The target is an HNH domain-containing protein from a marine sediment metagenome, possibly just one domain of it. Its site is largely helical, with adjoining loops, and mixes hydrophobic, polar and charged side chains.

Target sequence: MKSERKRLTDRLDEIILKIIRLVHKGKCQRCKKDVEGSNSQTSHIVPKGNGASWRRFDLGNIQHLCHYCHLGWWHKNILEAAAWFRDNWPHLDTYLEKYRGGKPAIIKTFEMKDLLEQYKQKLKDLKGD

The starting binder, an 80-residue minibinder: SNERLIEALKRFFPPRTKEEVAEILKKRFGKPLDPEIFEKLYKFLKSDSPEVPDDIEPLVIFLYLQLPPAGESGEDYFFN

The predicted pose of the binder on its target:
Amino acid sequence: MKSERKRLTDRLDEIILKIIRLVHKGKCQRCKKDVEGSNSQTSHIVPKGNGASWRRFDLGNIQHLCHYCHLGWWHKNILEAAAWFRDNWPHLDTYLEKYRGGKPAIIKTFEMKDLLEQYKQKLKDLKGD
Amino acid sequence: SNERLIEALKRFFPPRTKEEVAEILKKRFGKPLDPEIFEKLYKFLKSDSPEVPDDIEPLVIFLYLQLPPAGESGEDYFFN
């Protein structure tokens, strides 16, 4: 039986993947190949830590990567991945400094609810209905 | 398609002067954008083209992700 925070975390993770996949047109950001199903994954640029946190759910801290680029490359080649990221996404690298050097800021349950409603609307807008 | 993403960005930025756009982005990143990158971004925001130039696409996607949802009155929230 899942707690309310666990249910909200699962819902946020799910909708974030949908948003990130759509803005990247279903392509892996690293290898540029089309990816589907379980091969379509979110990857956190600054590690999310355990549990729910603001940086876990920040769309600016999340990449769309295929399984290999996420688990076979990004996580196993941290220095190379960091250099690649700085070369290709320098503005994001600057933005993400707010998450470096500290513990993940805990997101409160009511903030998770608010964020979920925001992301539902953002997904709707992105689909263009 | 990027059409909805592009429309949202062009709706948010076009009422502003070039200098206002530069200042908003400077505040968000903590430093000015590379002038060549800023010029390309600004030209794109003012154009009617639905195509995002490849070399600024990551910046365009990032900026879209930082905008509030349509109908929200929270523009300062994402850029402050």

All structures and outcomes here are computed, and none has been confirmed by experiment. Each step makes replacements in the working design, the best binder so far, and is compared with it. Replacements carry forward only where stated.

Step 1 makes Arg28His and Glu57Asp. Binder Arg28 rests on target Tyr95, near the like charge of Lys98, while Glu57 grazes target Lys25. What is the predicted effect on binding?

Result: Decline. No reliable pose emerges. Both side chains shorten and may lose reach, but their effects cannot be separated.

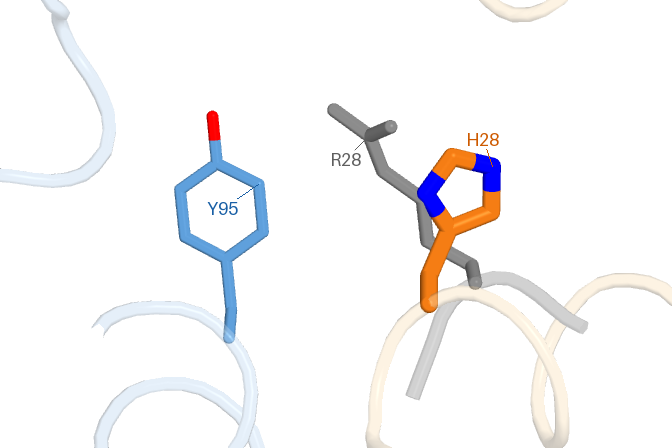
Arg28His overlaid on the earlier pose near target Tyr95, with the old side chain gray, the new orange and the target's residues blue. Only one of the repeated predictions is pictured each time, with dashes for its possible hydrogen bonds; the description keeps to bonds found in a majority of the models.

Step 2 makes Leu65Asp. The leucine, in binder helix 4, packs against target Ile20, Val23 and Leu59. Does binding get better or worse?

Result: Worse, the prediction says, and the placement becomes uncertain. This hydrophobic patch probably cannot repay the cost of stripping water from a carboxylate.

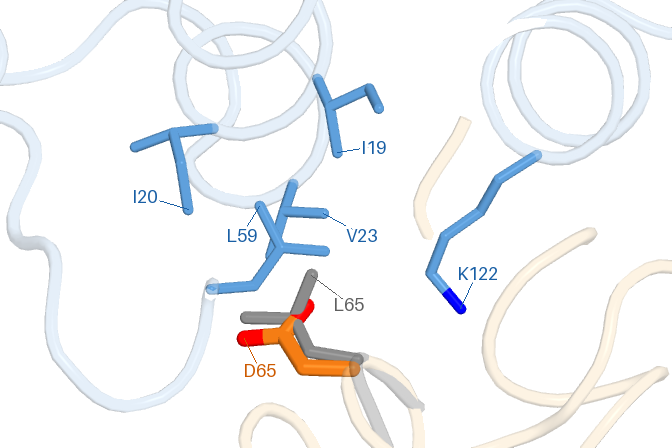
Leu65Asp with target Ile20, Val23 and Leu59.

Step 3 pairs Leu33His with Ile37Phe. Both original residues touch target His91. Good idea or bad for binding?

Result: Bad; predicted binding drops, with no dependable pose. Either ring might fit poorly where a branched aliphatic side chain sat.

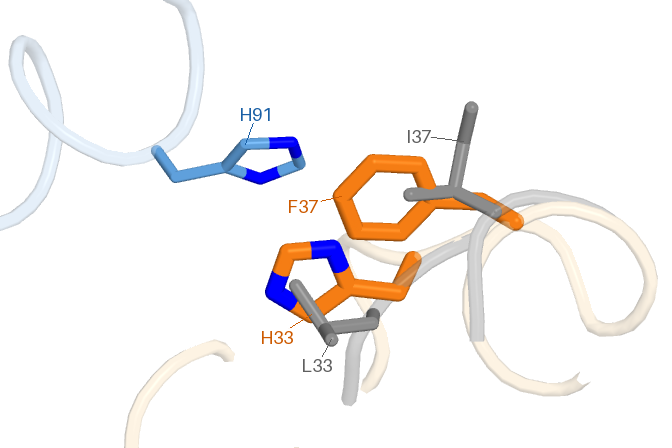
Leu33His and Ile37Phe overlaid on the earlier pose near target His91.

Step 4 combines Phe29Tyr and Glu57Leu. Phe29 lies against target His91, and Glu57 skims target Lys25. Does this compromise binding?

Result: Yes, in the prediction, which finds no settled pose. The added hydroxyl or the lost negative charge could be responsible.

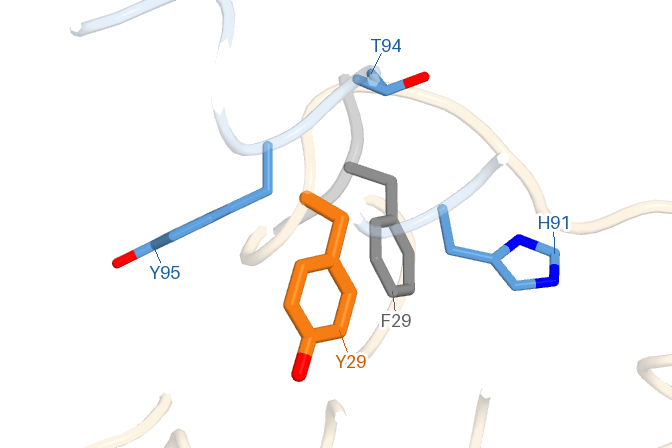
Phe29Tyr overlaid on the earlier pose near target His91, Thr94 and Tyr95.

Step 5 makes Tyr64Thr. The tyrosine packs against target Val23, Lys122 and Leu126, and its backbone hydrogen-bonds to Lys122. What is the predicted effect?

Result: Negligible. Threonine keeps the backbone bond but gives up the packing, and binder Leu65 loses target Ile20. New contacts may compensate: binder Leu5 reaches target Leu126, while Asn2 and Leu65 gain hydrogen bonds. The working design stays.

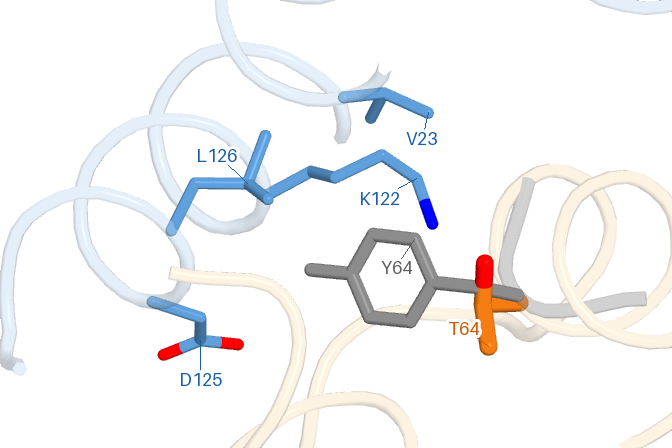
Tyr64Thr with target Val23, Lys122 and Leu126.

Step 6 puts Tyr64Arg at that same spot, against target Val23, Lys122 and Leu126. Better or worse?

Result: Predicted binding is worse, and the pose is unreliable. Since small, neutral threonine is tolerated, the likely trouble is a long, positive side chain beside Lys122 and hydrophobic neighbors.

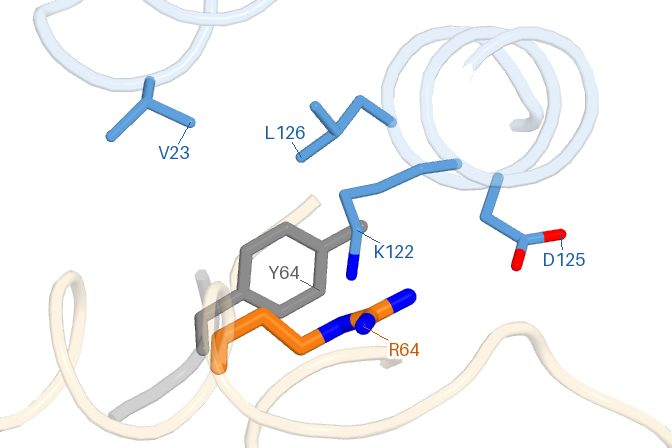
Tyr64Arg with target Val23, Lys122, Asp125 and Leu126.

Step 7 makes Glu57Trp alone, at the helix 4 position that brushes target Lys25. Good idea or bad?

Result: Bad, as modelled, with no clear placement. Even a glancing glutamate may supply useful attraction to the lysine, or tryptophan may be too bulky.

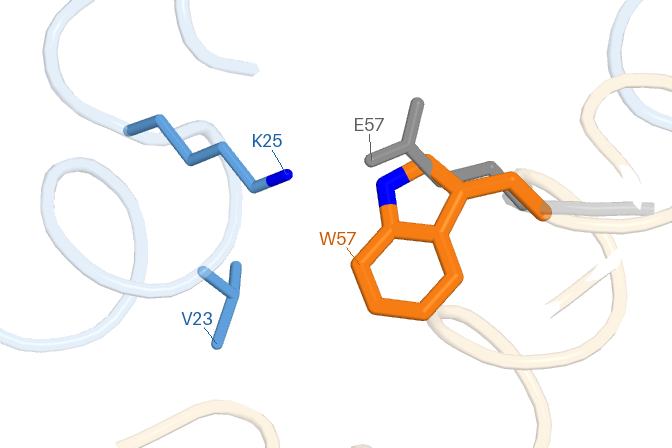
Glu57Trp with target Val23 and Lys25.

Step 8 makes Phe62Val and Pro69Asn. Phe62 packs against target Gly60, Leu92 and Tyr95, and the loop residue Pro69 against target Gln118 and Gln121. Is binding compromised?

Result: Yes, it is expected to be, and no trustworthy pose forms. Valine covers less surface and asparagine loosens the loop; either could matter.

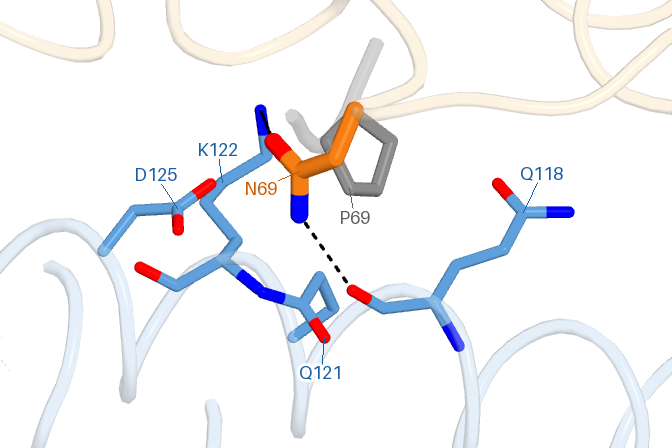
Pro69Asn with target Gln118, Gln121, Lys122 and Asp125.

Step 9 brings Ala8Leu, Ile61Gln and Ala70Ser. Ala8, in helix 1, has no steady contact. Ile61 packs against target Val23 and His24, and Ala70's backbone bonds to target Asp125. What is the predicted effect, in brief?

Result: Large improvement, and all three enter the working design. Leu8 packs on Asp125. Gln61 keeps the packing and hydrogen-bonds to His24 and the Val23 backbone, while Ser70 adds side-chain bonds to target Gln121 and Asp125. Binder Phe78 and Phe79 also gain contacts with target Gln118 and Trp54, respectively. Satisfying polar groups without sacrificing packing plausibly helps, though no single replacement can take the credit.

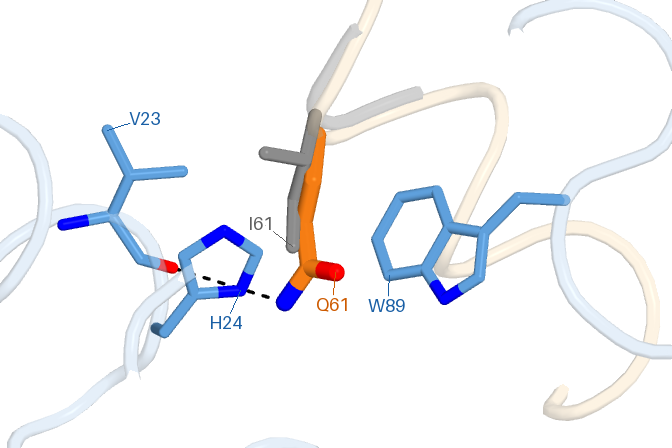
Ile61Gln with target Val23, His24 and Trp89.

Step 10 makes Leu33Arg, Leu65Ser and Glu72Ala. Leu33 touches target His91, Leu65 covers the target's Ile20, Val23 and Leu59, and Glu72 grazes target Gln118. Better or worse?

Result: Far worse by prediction, with no credible pose. Losing Leu65 is a suspect, given step 2, but the other replacements may contribute.

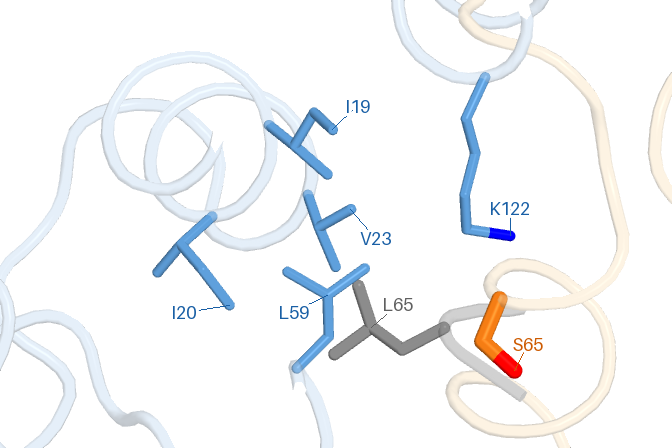
Leu65Ser overlaid on the earlier pose near target Ile20, Val23 and Leu59.

Step 11 makes Ile37Thr in helix 3, where the isoleucine now has no steady target contact. Good idea or bad?

Result: Bad; computed affinity falls. Thr37 touches target His91, but binder Gln61 and Tyr64 each lose a hydrogen bond, and Phe79 leaves target Phe57. Isoleucine may support the binder's own fold.

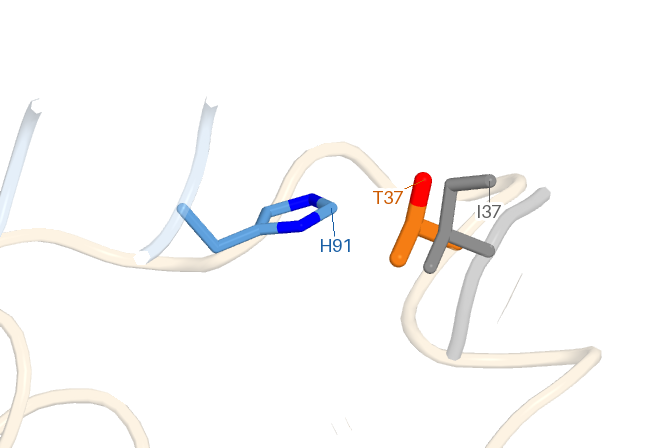
Ile37Thr with target His91.

Step 12 makes Tyr64Phe. Besides packing on target Val23, Lys122 and Leu126, the tyrosine now bonds to Lys122 through both backbone and hydroxyl. Does this compromise binding?

Result: No, it is a predicted improvement, and Phe64 joins the working design. It retains the Val23 and Leu126 packing and the backbone bond, while binder Asn2 gains a hydrogen bond to target Lys25. The hydroxyl appears dispensable, and a nonpolar ring may suit these neighbors better.

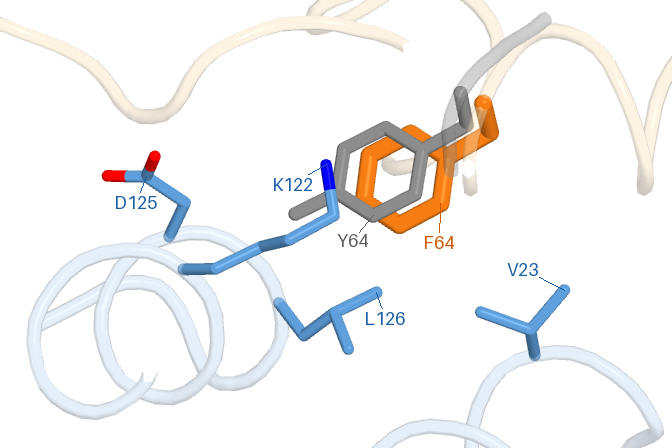
Tyr64Phe with target Val23, Lys122 and Leu126.

Step 13 makes Asp76Ser in helix 5, where the aspartate's backbone bonds to target Gln118. What is the predicted effect?

Result: Decline. Serine holds no steady contact. Binder Tyr77 gains target Trp54 and Asp114, but Gln61 and Asn2 lose their hydrogen bonds. Aspartate may help position this end of the chain.

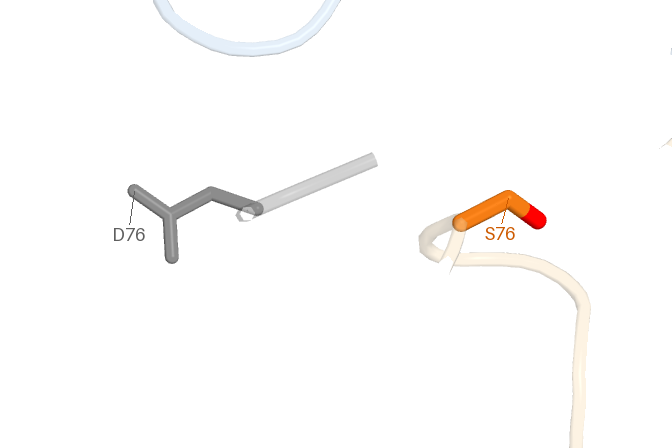
Asp76Ser, with the old binder overlaid on the new pose.

Step 14 pairs Lys31Phe with Pro58Asp. Lys31, in a loop, touches target Thr94, and Pro58, in helix 4, lies against target Trp89. Better or worse?

Result: Much worse, according to the prediction. Both contacts survive, although binder Phe29 loses target His91 and Gln66 loses packing on target Tyr95. A carboxylate may suit the tryptophan less than proline's ring does, but the contacts do not explain so large a fall.

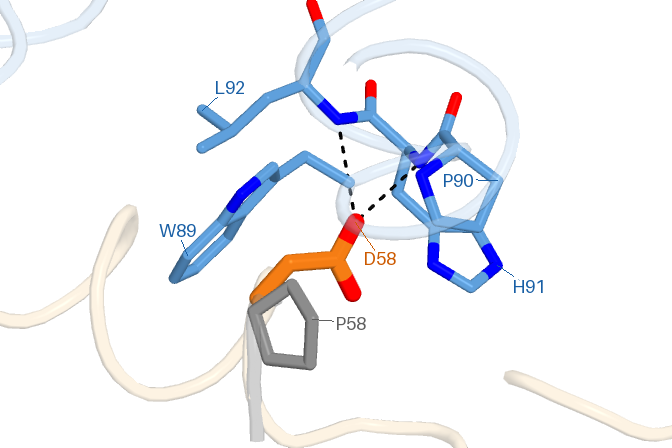
Pro58Asp near target Trp89, Pro90 and His91, with the old binder overlaid on the new pose.

Step 15 makes Phe79Arg in the binder's tail. The phenylalanine packs against target Trp54, Phe57, Asp58 and Leu115. Good idea or bad?

Result: Bad; predicted binding drops sharply. Arginine finds no steady contact, and binder Gln66 loses target Tyr95. Despite Asp58, this patch seems to favor a hydrophobic ring over a positive charge.

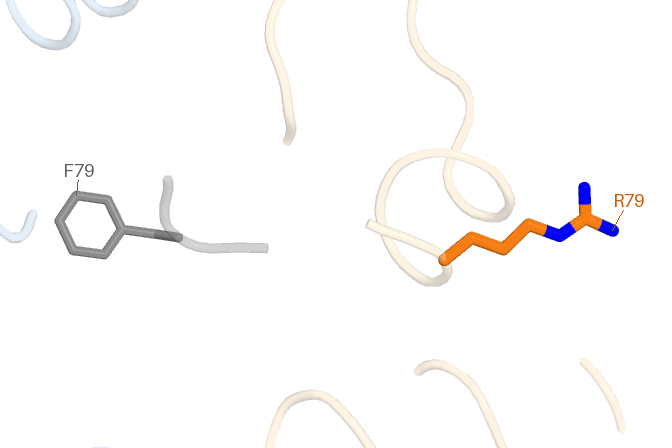
Phe79Arg, with the old binder overlaid on the new pose.

Step 16 makes Val52Ile and Leu59Tyr. Val52, in a loop, has no steady contact, and the binder's Leu59 touches target His91. Is binding compromised?

Result: No, it is predicted to improve, and both enter the working design. Ile52 still makes no steady contact. Tyr59 and binder Phe29 now pack on target Pro90 instead of His91, and Phe29's backbone bonds to target Thr94. Aromatic rings often pack well against proline, but Ile52 could also help from within the binder.

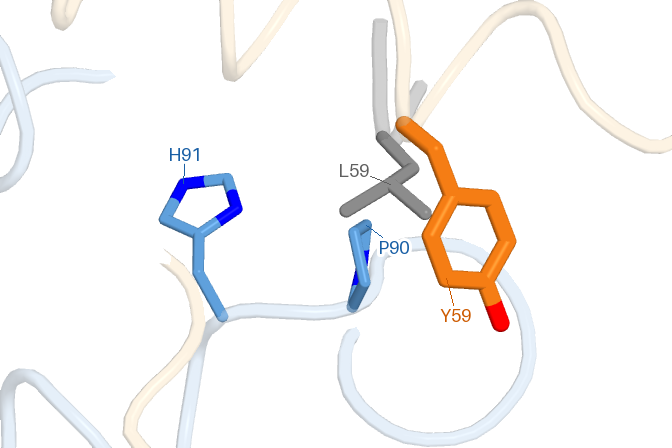
Leu59Tyr with target Pro90 and His91.

Step 17 makes Asn80Gln at the binder's C-terminus, which has no steady target contact. What is the predicted effect?

Result: Decline. Glutamine makes no steady contact either, yet binder Gln66 and Ser70 each lose a hydrogen bond, and Phe78 leaves target Glu111. Why such a modest replacement does this is unclear.

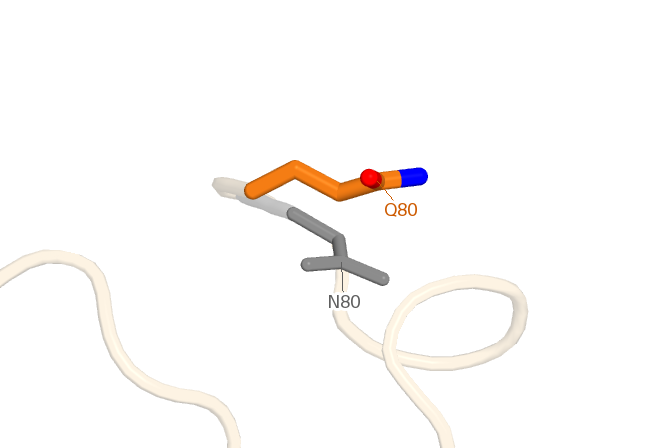
Asn80Gln at the end of the binder.

The best design is the one from step 16, carrying Ala8Leu, Val52Ile, Leu59Tyr, Ile61Gln, Tyr64Phe and Ala70Ser. Its interface is confidently modelled, and its predicted binding is far better than the starting binder's.

Final sequence: SNERLIELLKRFFPPRTKEEVAEILKKRFGKPLDPEIFEKLYKFLKSDSPEIPDDIEPYVQFLFLQLPPSGESGEDYFFN

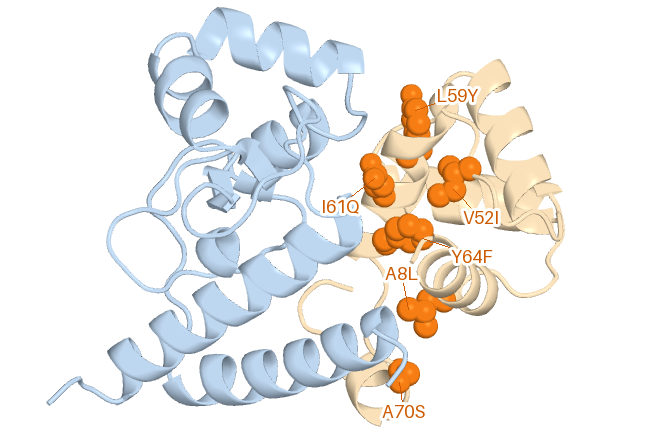
The whole final complex, with the target pale blue, the binder pale orange and side chains that differ from the start as orange spheres.

The predictions favor hydrophobic anchors on two target patches: binder Leu65 on Ile20, Val23 and Leu59, and binder Phe79 on Trp54, Phe57 and Leu115. At binder position 64, beside target Val23, phenylalanine does best. Glu57 forms a salt bridge with target Lys25 in the final model and is worth keeping.

With less certainty, since they change only in groups, the predictions favor binder Gln61 bonding to the target's Val23 backbone, Ser70 bonding to Gln121 and Asp125, Leu8 on Asp125 and Leu126, and Pro58, Tyr59 and Phe62 along the target stretch from Trp89 to Tyr95.

They disfavor aspartate at binder position 65, arginine at 64 or 79, and tryptophan at 57. They also favor leaving Ile37, Asp76 and Asn80 alone, since even side chains with little direct contact appear able to unsettle hydrogen bonds elsewhere in the interface.